Interviewer: The surface this antibody Fv covers is a mostly helical face, bordered by loops, on a DUF2007 domain-containing protein from Alphaproteobacteria.

The target sequence is: MKELVASGDPVLLSALKYHLEGEGIEYDLFDGFVGSLFPGDFSVASSRIMVSDEDYDRAKRLLKSLQNGEMACE

The starting antibody is: VH: QVQLVQSGAEVKKPGASVKVSCKAFGYNFTKGYLHWVRQAPGQGLEWVGWIIPKTGNTKYAQKFQGRVTMTRDTSISTAYMELSRLRSDDTAVYYCARLQFSRIGLELDVWGQGTMVTVSS VL: DIQMTQSPSSVSASVGDRVTIACRASQDISFYLNWYQQRPGKAPQLLIYAASTLQSGVPSRFSGSGSGTDFTLTINSLQPEDFATYYCQQSDSTTPTFGGGTKLEIK

Backbone model:
Amino acid sequence: MKELVASGDPVLLSALKYHLEGEGIEYDLFDGFVGSLFPGDFSVASSRIMVSDEDYDRAKRLLKSLQNGEMACE
Amino acid sequence: QVQLVQSGAEVKKPGASVKVSCKAFGYNFTKGYLHWVRQAPGQGLEWVGWIIPKTGNTKYAQKFQGRVTMTRDTSISTAYMELSRLRSDDTAVYYCARLQFSRIGLELDVWGQGTMVTVSS
Amino acid sequence: DIQMTQSPSSVSASVGDRVTIACRASQDISFYLNWYQQRPGKAPQLLIYAASTLQSGVPSRFSGSGSGTDFTLTINSLQPEDFATYYCQQSDSTTPTFGGGTKLEIK
Repeated sequence: MKELVASGDPVLLSALKYHLEGEGIEYDLFDGFVGSLFPGDFSVASSRIMVSDEDYDRAKRLLKSLQNGEMACE
Repeated sequence: QVQLVQSGAEVKKPGASVKVSCKAFGYNFTKGYLHWVRQAPGQGLEWVGWIIPKTGNTKYAQKFQGRVTMTRDTSISTAYMELSRLRSDDTAVYYCARLQFSRIGLELDVWGQGTMVTVSS
Repeated sequence: DIQMTQSPSSVSASVGDRVTIACRASQDISFYLNWYQQRPGKAPQLLIYAASTLQSGVPSRFSGSGSGTDFTLTINSLQPEDFATYYCQQSDSTTPTFGGGTKLEIK
């Protein structure tokens, strides 16, 4: 498993989950301090998305497309 | 204003298929995500699946896997849900709903008016 | 799948009453919990998202609270238009699940 991204942006993370699942890419999500300390404030904590080594390059291209605004993220 | 408009009611026999349409107005269809949710008479809401209009990628509830197909035509801002091998317990109102990515939540903020599908012998 | 348990399944109340509706998730969903109102014969309408944030146009007599597994919808001073069915729904996963609904009926 490789780390695809660590981000505090809940919009990016949520959109990425949809796109990874839509491509059939398995992932694990490891939450930081989200919601338990500051309800409604996601910018304080970072979550990590992990993917397999085999899927990493394909997942990375999806991530870059989302960060560049090419997919429906925000 | 943002609006989802669905096709009209359908009456089908068991074993047939139905295709429900959902046309989007007032937003960029390829920037939205669409869920399909059904409701049998007197019952609660049941998720059927979603489609990402930009890519055409889908995910279906396990219960419907193998019987449901979700597609879209981005040139006319329209999503479709086709359900095959219909049975009487597929009788329900079928809704499309837009997923909104807000800074603090993920919500189905706009719903179509629903399409009644009746399956009877 | 994340199971959502809603209680009560129905409640009978009068105009002006205060009503609370509970929703429990089978696992921690943080605050990714939405509430919908469905009037008879109509599509559901978003009421509250992120556990406590009112959708635009929703009257302030509606409020939501909770996080983790336990959530509450409160309606202060019921109005005639509030007699409807209410659903909670988790959005923590891409596989949304709904509570069984709470039917609010006029006494």

How do they meet?

Designer: Heavy-chain residues surround target Tyr18, and both chains reach target Glu21. Numbering is sequential along each chain. Every structure and effect here is a prediction, with no binding measurements involved.

Interviewer: What happens with heavy-chain Tyr33→Ser + Leu106→Arg?

Designer: Tyr33 lies against target Tyr18, His19 and Ala72, hydrogen bonding to His19 and the Ala72 backbone, while Leu106 meets target Ser14. Predicted binding is greatly reduced, and no reliable pose emerges. Losing the ring or introducing a bulky charge could each be responsible.

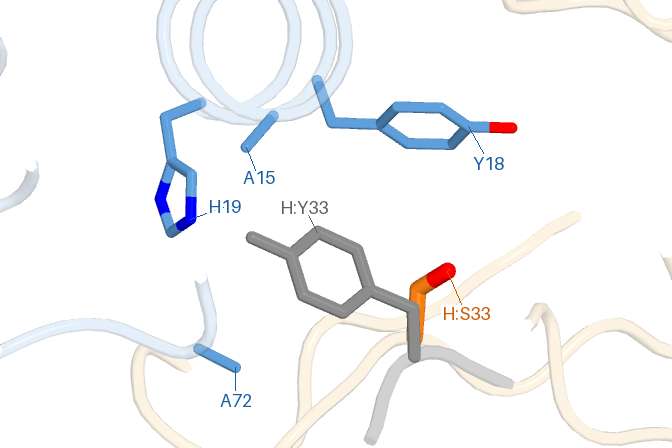
Heavy-chain Tyr33→Ser is overlaid near target Tyr18, His19 and Ala72, with the old side chain gray, the new orange and target residues blue. Dashes in these pictures mark polar contacts in a single prediction; the text goes by what most predictions agree on, which may be fewer bonds.

Interviewer: And heavy-chain Trp50→Arg + Ile52→Tyr + Asn57→Arg?

Designer: Trp50 covers target Tyr18, Glu21 and Gly22, Ile52 touches target Tyr18 and His19, and Asn57 hydrogen bonds to target Glu23. The variant is inferior by the score. In a shifted pose, Arg50 forms a salt bridge with target Glu21, Tyr52 meets target His19 and Gly22, and Arg57 bonds to the Glu21 backbone. Heavy-chain His35 loses its hydrogen bond to target Tyr18, so the gains may not repay the disruption there.

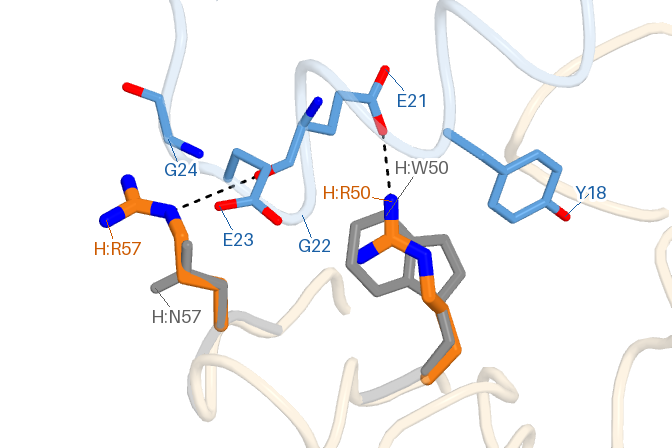
Heavy-chain Trp50→Arg + Asn57→Arg is shown with target Tyr18 and Glu21 through Gly24.

Interviewer: What about heavy-chain Trp50→Ile alone?

Designer: This replaces the same ring over target Tyr18, Glu21 and Gly22. Predicted binding falls sharply, leaving no dependable pose. Isoleucine is hydrophobic too, but probably cannot match tryptophan's broad, flat surface.

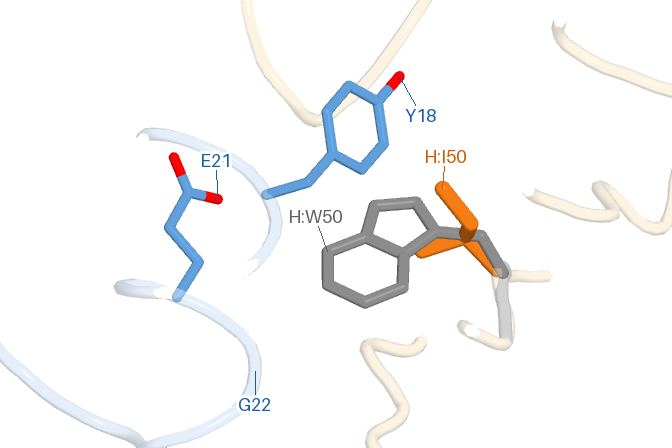
Heavy-chain Trp50→Ile is overlaid beside target Tyr18, Glu21 and Gly22.

Interviewer: How does heavy-chain Thr30→Trp + Phe101→His fare?

Designer: Thr30 grazes target Ala72, and Phe101 rests on target Ser14, Ala15 and Tyr18. By the score, the pair is far inferior. Its placement is uncertain; the smaller, more polar histidine may suit that patch poorly, or the tryptophan may crowd the edge.

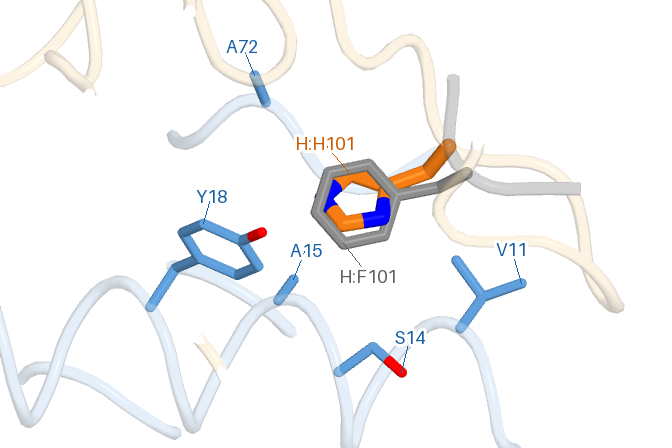
Heavy-chain Phe101→His is overlaid near target Ser14, Ala15 and Tyr18.

Interviewer: And heavy-chain Tyr33→Phe + Ile52→Ala + Ser102→Lys?

Designer: Tyr33 makes its two hydrogen bonds, Ile52 contacts target Tyr18 and His19, and Ser102 brushes target Val11. Predicted binding is essentially unchanged, so the start remains the best design so far. The pose moves, putting Phe33 on target Tyr18, His19 and Gly22, and Ala52 on that glycine, while Lys102 stays peripheral. A new salt bridge from heavy-chain Lys54 to target Glu23 may help offset the lost bonds.

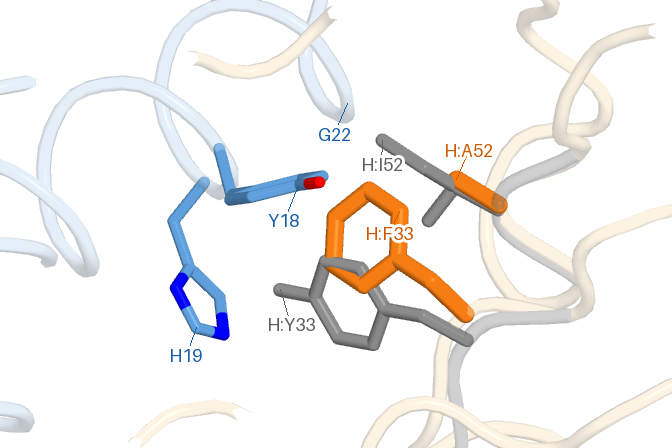
Heavy-chain Tyr33→Phe + Ile52→Ala appears with target Tyr18, His19 and Gly22.

Interviewer: What comes of heavy-chain Lys31→Arg + Tyr33→Trp?

Designer: Lys31 skims target Gly69 and Ala72, near where Tyr33 meets target His19. There is a large reduction in predicted binding, with no trustworthy pose. Tryptophan may be too big here, though the arginine could contribute.

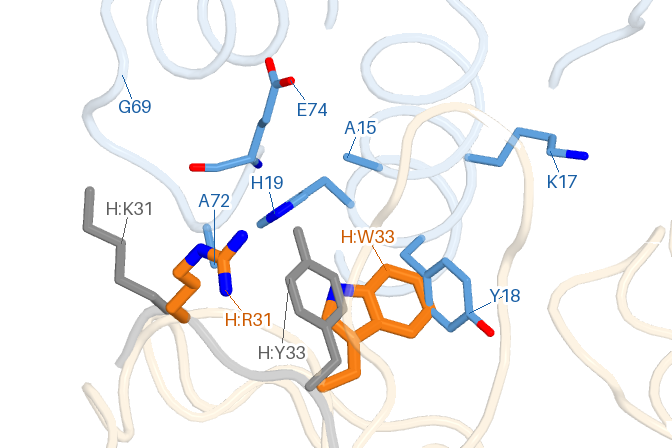
Heavy-chain Lys31→Arg + Tyr33→Trp is overlaid near target Tyr18, His19, Gly69 and Ala72.

Interviewer: How about heavy-chain Lys54→Val + light-chain Ser30→Gln?

Designer: Lys54 hydrogen bonds to the backbone of target Glu70, and Ser30 has no lasting contact. Predicted binding is improved, making this the best design so far. Val54 lies against target Met71, Gln30 just reaches target Asp31, and heavy-chain Lys31 settles on target Ala72. Nonpolar packing against that loop may help, but neither mutation is isolated.

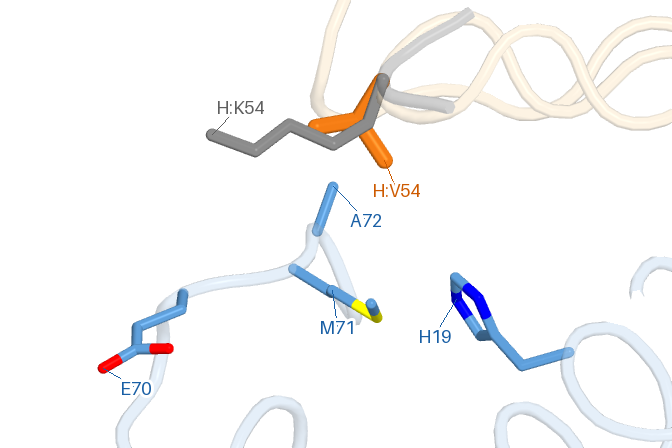
Heavy-chain Lys54→Val is shown with target Glu70, Met71 and Ala72.

Interviewer: On that background, what does light-chain Tyr32→Leu do?

Designer: Tyr32 has no consistent target partner. Predicted binding is about the same, and the mutation is set aside. Leu32 finds target Pro10 and Val11 as the pose shifts, but heavy-chain Tyr33 trades its bonds to target His19 and Ala72 for one to the Tyr18 backbone. Gains and losses plausibly cancel.

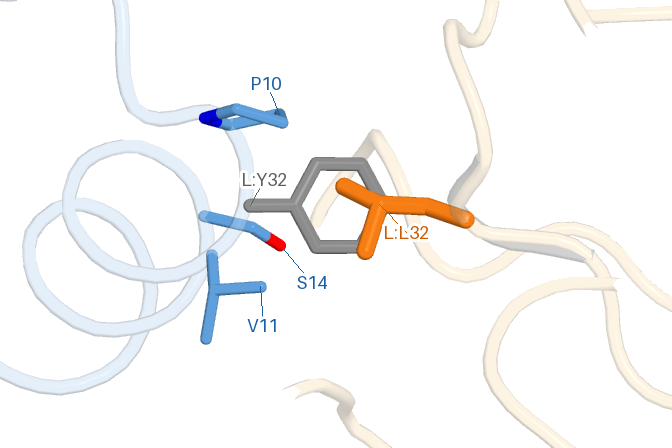
Light-chain Tyr32→Leu appears beside target Pro10, Val11 and Ser14.

Interviewer: And heavy-chain Trp50→Arg + Ser102→Leu + light-chain Asp92→Glu?

Designer: Trp50 spans target Tyr18, Glu21 and Gly22, Ser102 grazes target Val11, and the Asp92 backbone bonds to target Lys17. This trial is far inferior by the score and yields no reliable pose. Losing tryptophan is a likely cause, given the isoleucine result.

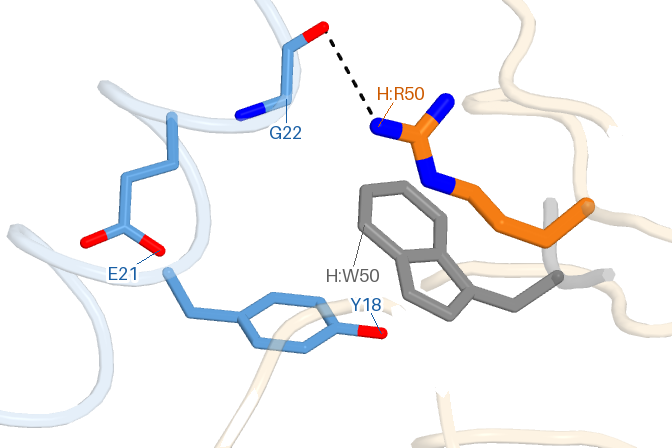
Heavy-chain Trp50→Arg is shown with target Tyr18, Glu21 and Gly22.

Interviewer: What about heavy-chain Tyr33→Phe + Val54→Lys + light-chain Tyr32→Leu?

Designer: Tyr33 bonds to target His19 and Ala72, Val54 touches target Met71, and Tyr32 lacks a steady partner. The combination is superior by the score and becomes the best design so far. In a shifted pose, Phe33 covers target Tyr18, His19 and Gly22, the restored Lys54 forms a salt bridge with target Glu23, and Leu32 meets target Pro10 and Val11. Leucine alone makes no difference, so the mutations may cooperate: phenylalanine has no hydroxyl needing a partner when the antibody moves.

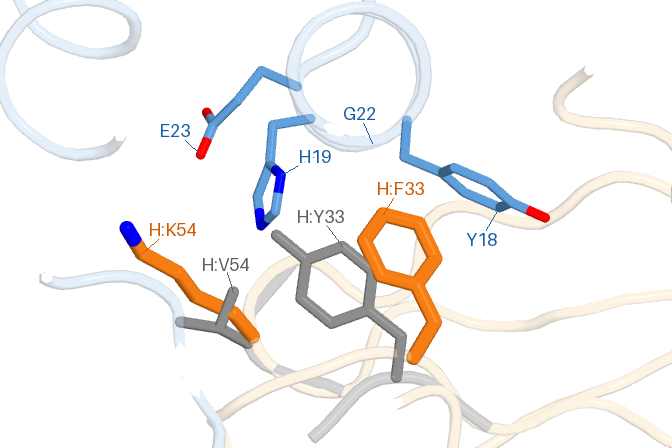
Heavy-chain Tyr33→Phe + Val54→Lys appears with target Tyr18, His19, Gly22 and Glu23.

Interviewer: From there, how does heavy-chain Phe101→Trp + light-chain Thr94→Asn + Pro96→Arg fare?

Designer: All three touch target Tyr18, light-chain Pro96 only faintly. Phe101 also contacts target Ala15 and His19, and Thr94 hydrogen bonds to target Glu21. Predicted binding is much reduced, and the pose is unresolved. Larger side chains may overcrowd the space around that tyrosine.

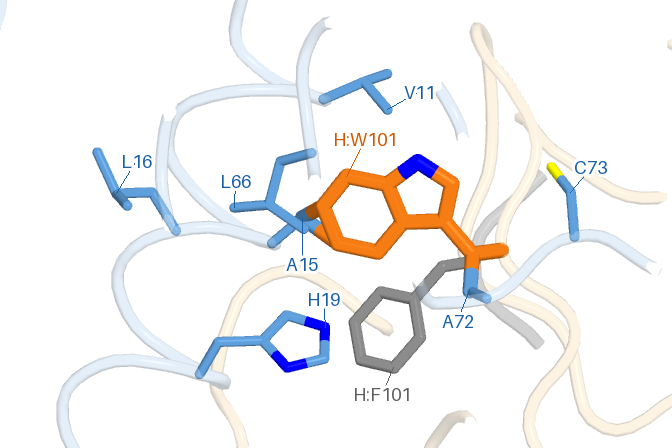
Heavy-chain Phe101→Trp is shown near target Val11, Ala15, His19 and Cys73.

Interviewer: And heavy-chain Asn28→Ser + Leu99→Met + Gln100→Gly?

Designer: Asn28 brushes target Cys73, Leu99 contacts target Tyr18, and Gln100 lies against Cys73 and bonds to its backbone. The result is far inferior by the score. Met99 keeps the tyrosine contact, but Ser28 and Gly100 lose steady contact, and heavy-chain Arg98 and Phe101 let go of target Cys73 and Ala15, respectively. Glycine may loosen this antibody loop, although its share is unknown.

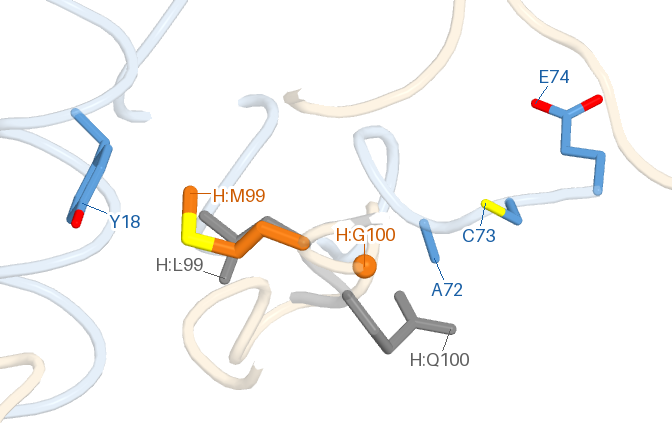
Heavy-chain Leu99→Met + Gln100→Gly appears with target Tyr18, Cys73 and Glu74.

Interviewer: What does heavy-chain Leu106→Val do?

Designer: Leu106 now sits against target Val11, Ser14, Ala15 and Tyr18. Predicted binding is roughly unchanged, and leucine stays. The shorter valine only skims that patch, and light-chain Asp92 loses a backbone bond to target Ser14. The contacts do not explain why this costs so little.

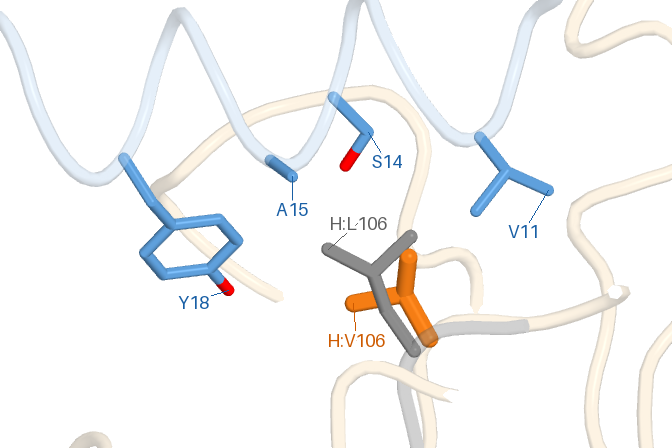
Heavy-chain Leu106→Val is shown with target Val11, Ser14, Ala15 and Tyr18.

Interviewer: How about heavy-chain Ser102→Asn + Ile104→Asn + light-chain Thr94→Asp?

Designer: Ser102 and Ile104 graze target Val11, while Thr94 contacts target Lys17 and Tyr18 and bonds to Glu21. Predicted binding drops steeply, with no credible pose. Repulsion between the new aspartate and target Glu21 is plausible, though the asparagines may matter too.

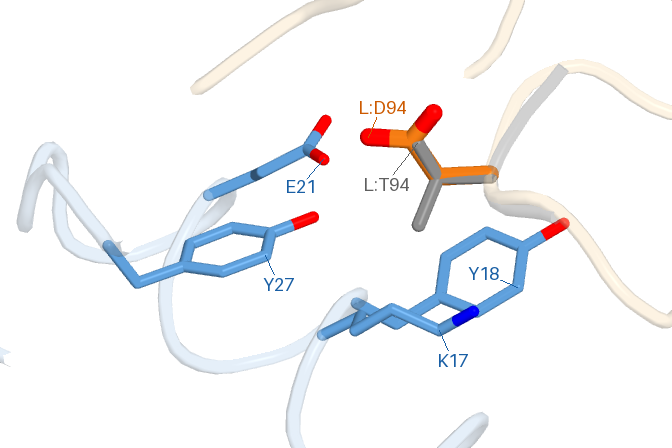
Light-chain Thr94→Asp is overlaid near target Lys17, Tyr18 and Glu21.

Interviewer: And heavy-chain Gln100→Lys?

Designer: Gln100 holds target Cys73 through packing and a backbone hydrogen bond. The two designs are about level by the score, so glutamine remains. Lys100 scarcely reaches the cysteine, suggesting that this bond is dispensable.

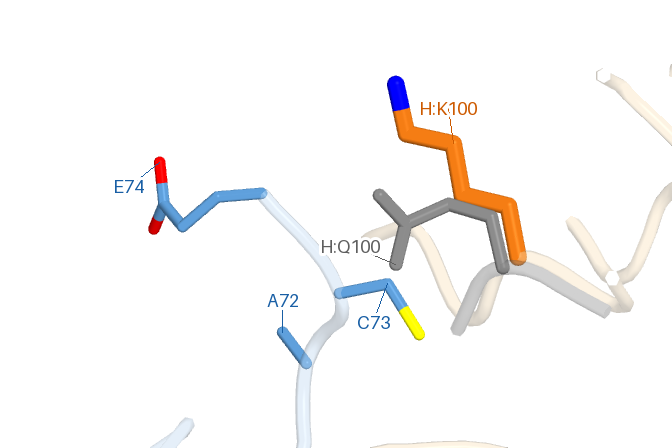
Heavy-chain Gln100→Lys appears beside target Ala72, Cys73 and Glu74.

Interviewer: What happens with heavy-chain Gln100→Ala + light-chain Asp92→Leu?

Designer: Gln100 has that same cysteine contact, and the Asp92 backbone bonds to target Ser14 and Lys17. Predicted binding is greatly reduced, and no pose is convincing. Leucine might disturb the light-chain loop, or heavy-chain position 100 might need a long side chain, which would fit the glycine and lysine results.

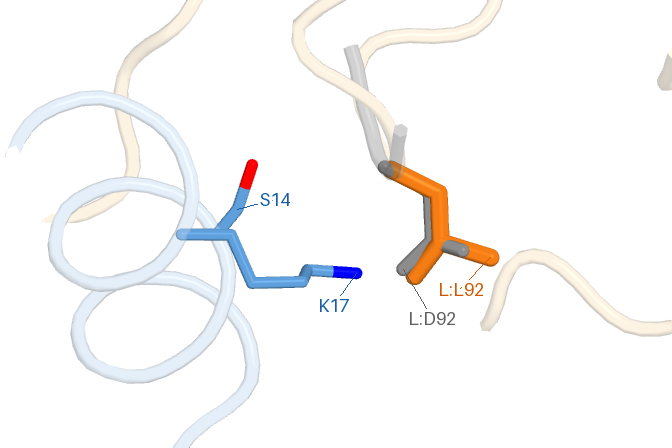
Light-chain Asp92→Leu is overlaid beside target Ser14 and Lys17.

Interviewer: And light-chain Gln30→Ser + Phe31→His?

Designer: Both rest on target Pro10, and Phe31 also on target Val11. This leaves predicted binding about unchanged, and neither mutation is kept. Ser30 retains its contact, His31 touches only lightly, and heavy-chain Asp109 comes near the like-charged target Glu74. This light-chain edge seems tolerant.

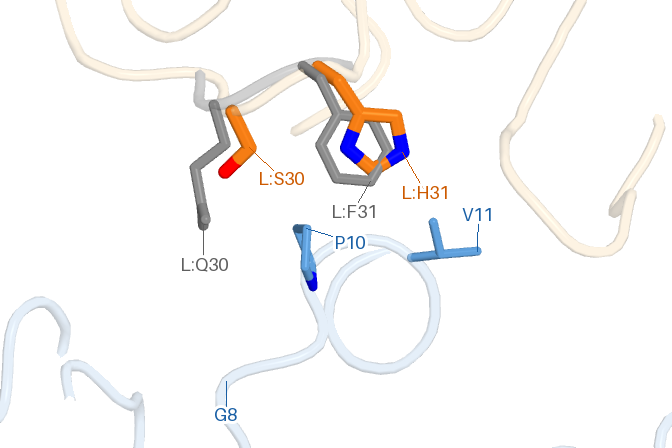
Light-chain Gln30→Ser + Phe31→His is shown with target Gly8, Pro10 and Val11.

Interviewer: What about heavy-chain Ile52→Ala?

Designer: Ile52 now lies against target Gly22. Predicted binding is improved, and the mutation is kept. Ala52 hardly touches the glycine, so added contact is not the explanation. A smaller side chain may let its neighbors sit more comfortably against the helix, a benefit that could depend on background, since the earlier combination containing it shows no gain.

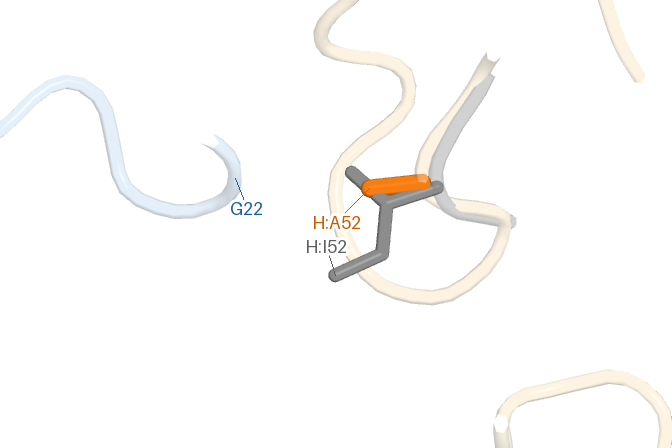
Heavy-chain Ile52→Ala appears beside target Gly22.

Interviewer: Which design is best overall?

Designer: The one carrying heavy-chain Tyr33→Phe + Ile52→Ala and light-chain Ser30→Gln + Tyr32→Leu. It is far superior to the start by the score, with a confidently predicted interface.

Its sequence is: VH: QVQLVQSGAEVKKPGASVKVSCKAFGYNFTKGFLHWVRQAPGQGLEWVGWIAPKTGNTKYAQKFQGRVTMTRDTSISTAYMELSRLRSDDTAVYYCARLQFSRIGLELDVWGQGTMVTVSS VL: DIQMTQSPSSVSASVGDRVTIACRASQDIQFLLNWYQQRPGKAPQLLIYAASTLQSGVPSRFSGSGSGTDFTLTINSLQPEDFATYYCQQSDSTTPTFGGGTKLEIK

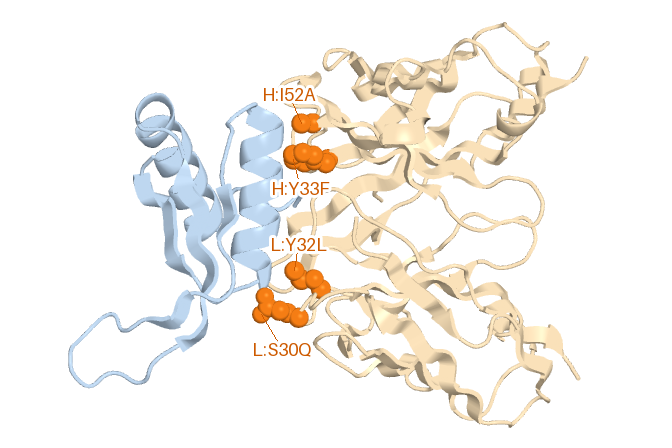
The whole complex shows the target in pale blue and the antibody in pale orange, with side chains that differ from the start as orange spheres.

Interviewer: What does this target want from a binder?

Designer: The predictions favor aromatic and nonpolar packing around target Tyr18, supplied by heavy-chain Phe33, His35, Trp50, Leu99, Phe101 and Leu106. Trp50 has the clearest individual support. In this pose, they also favor a small residue at heavy-chain position 52, facing target Gly22.

Around that core, target Glu21 takes a salt bridge from heavy-chain Lys59 and a hydrogen bond from neutral light-chain Thr94. The light-chain backbone at positions 91 and 92 engages target Ser14 and Lys17. Light-chain Leu32 covers target Pro10 and Val11, though it accompanies a gain only in combination. The long, polar heavy-chain Arg98 and Gln100 reach target Cys73 and Glu74.

The predictions argue against replacing heavy-chain Trp50. Less certainly, because these mutations come in groups, they disfavor serine or tryptophan at heavy-chain position 33, tiny residues at heavy-chain position 100, replacing heavy-chain Phe101, and a negative charge facing target Glu21.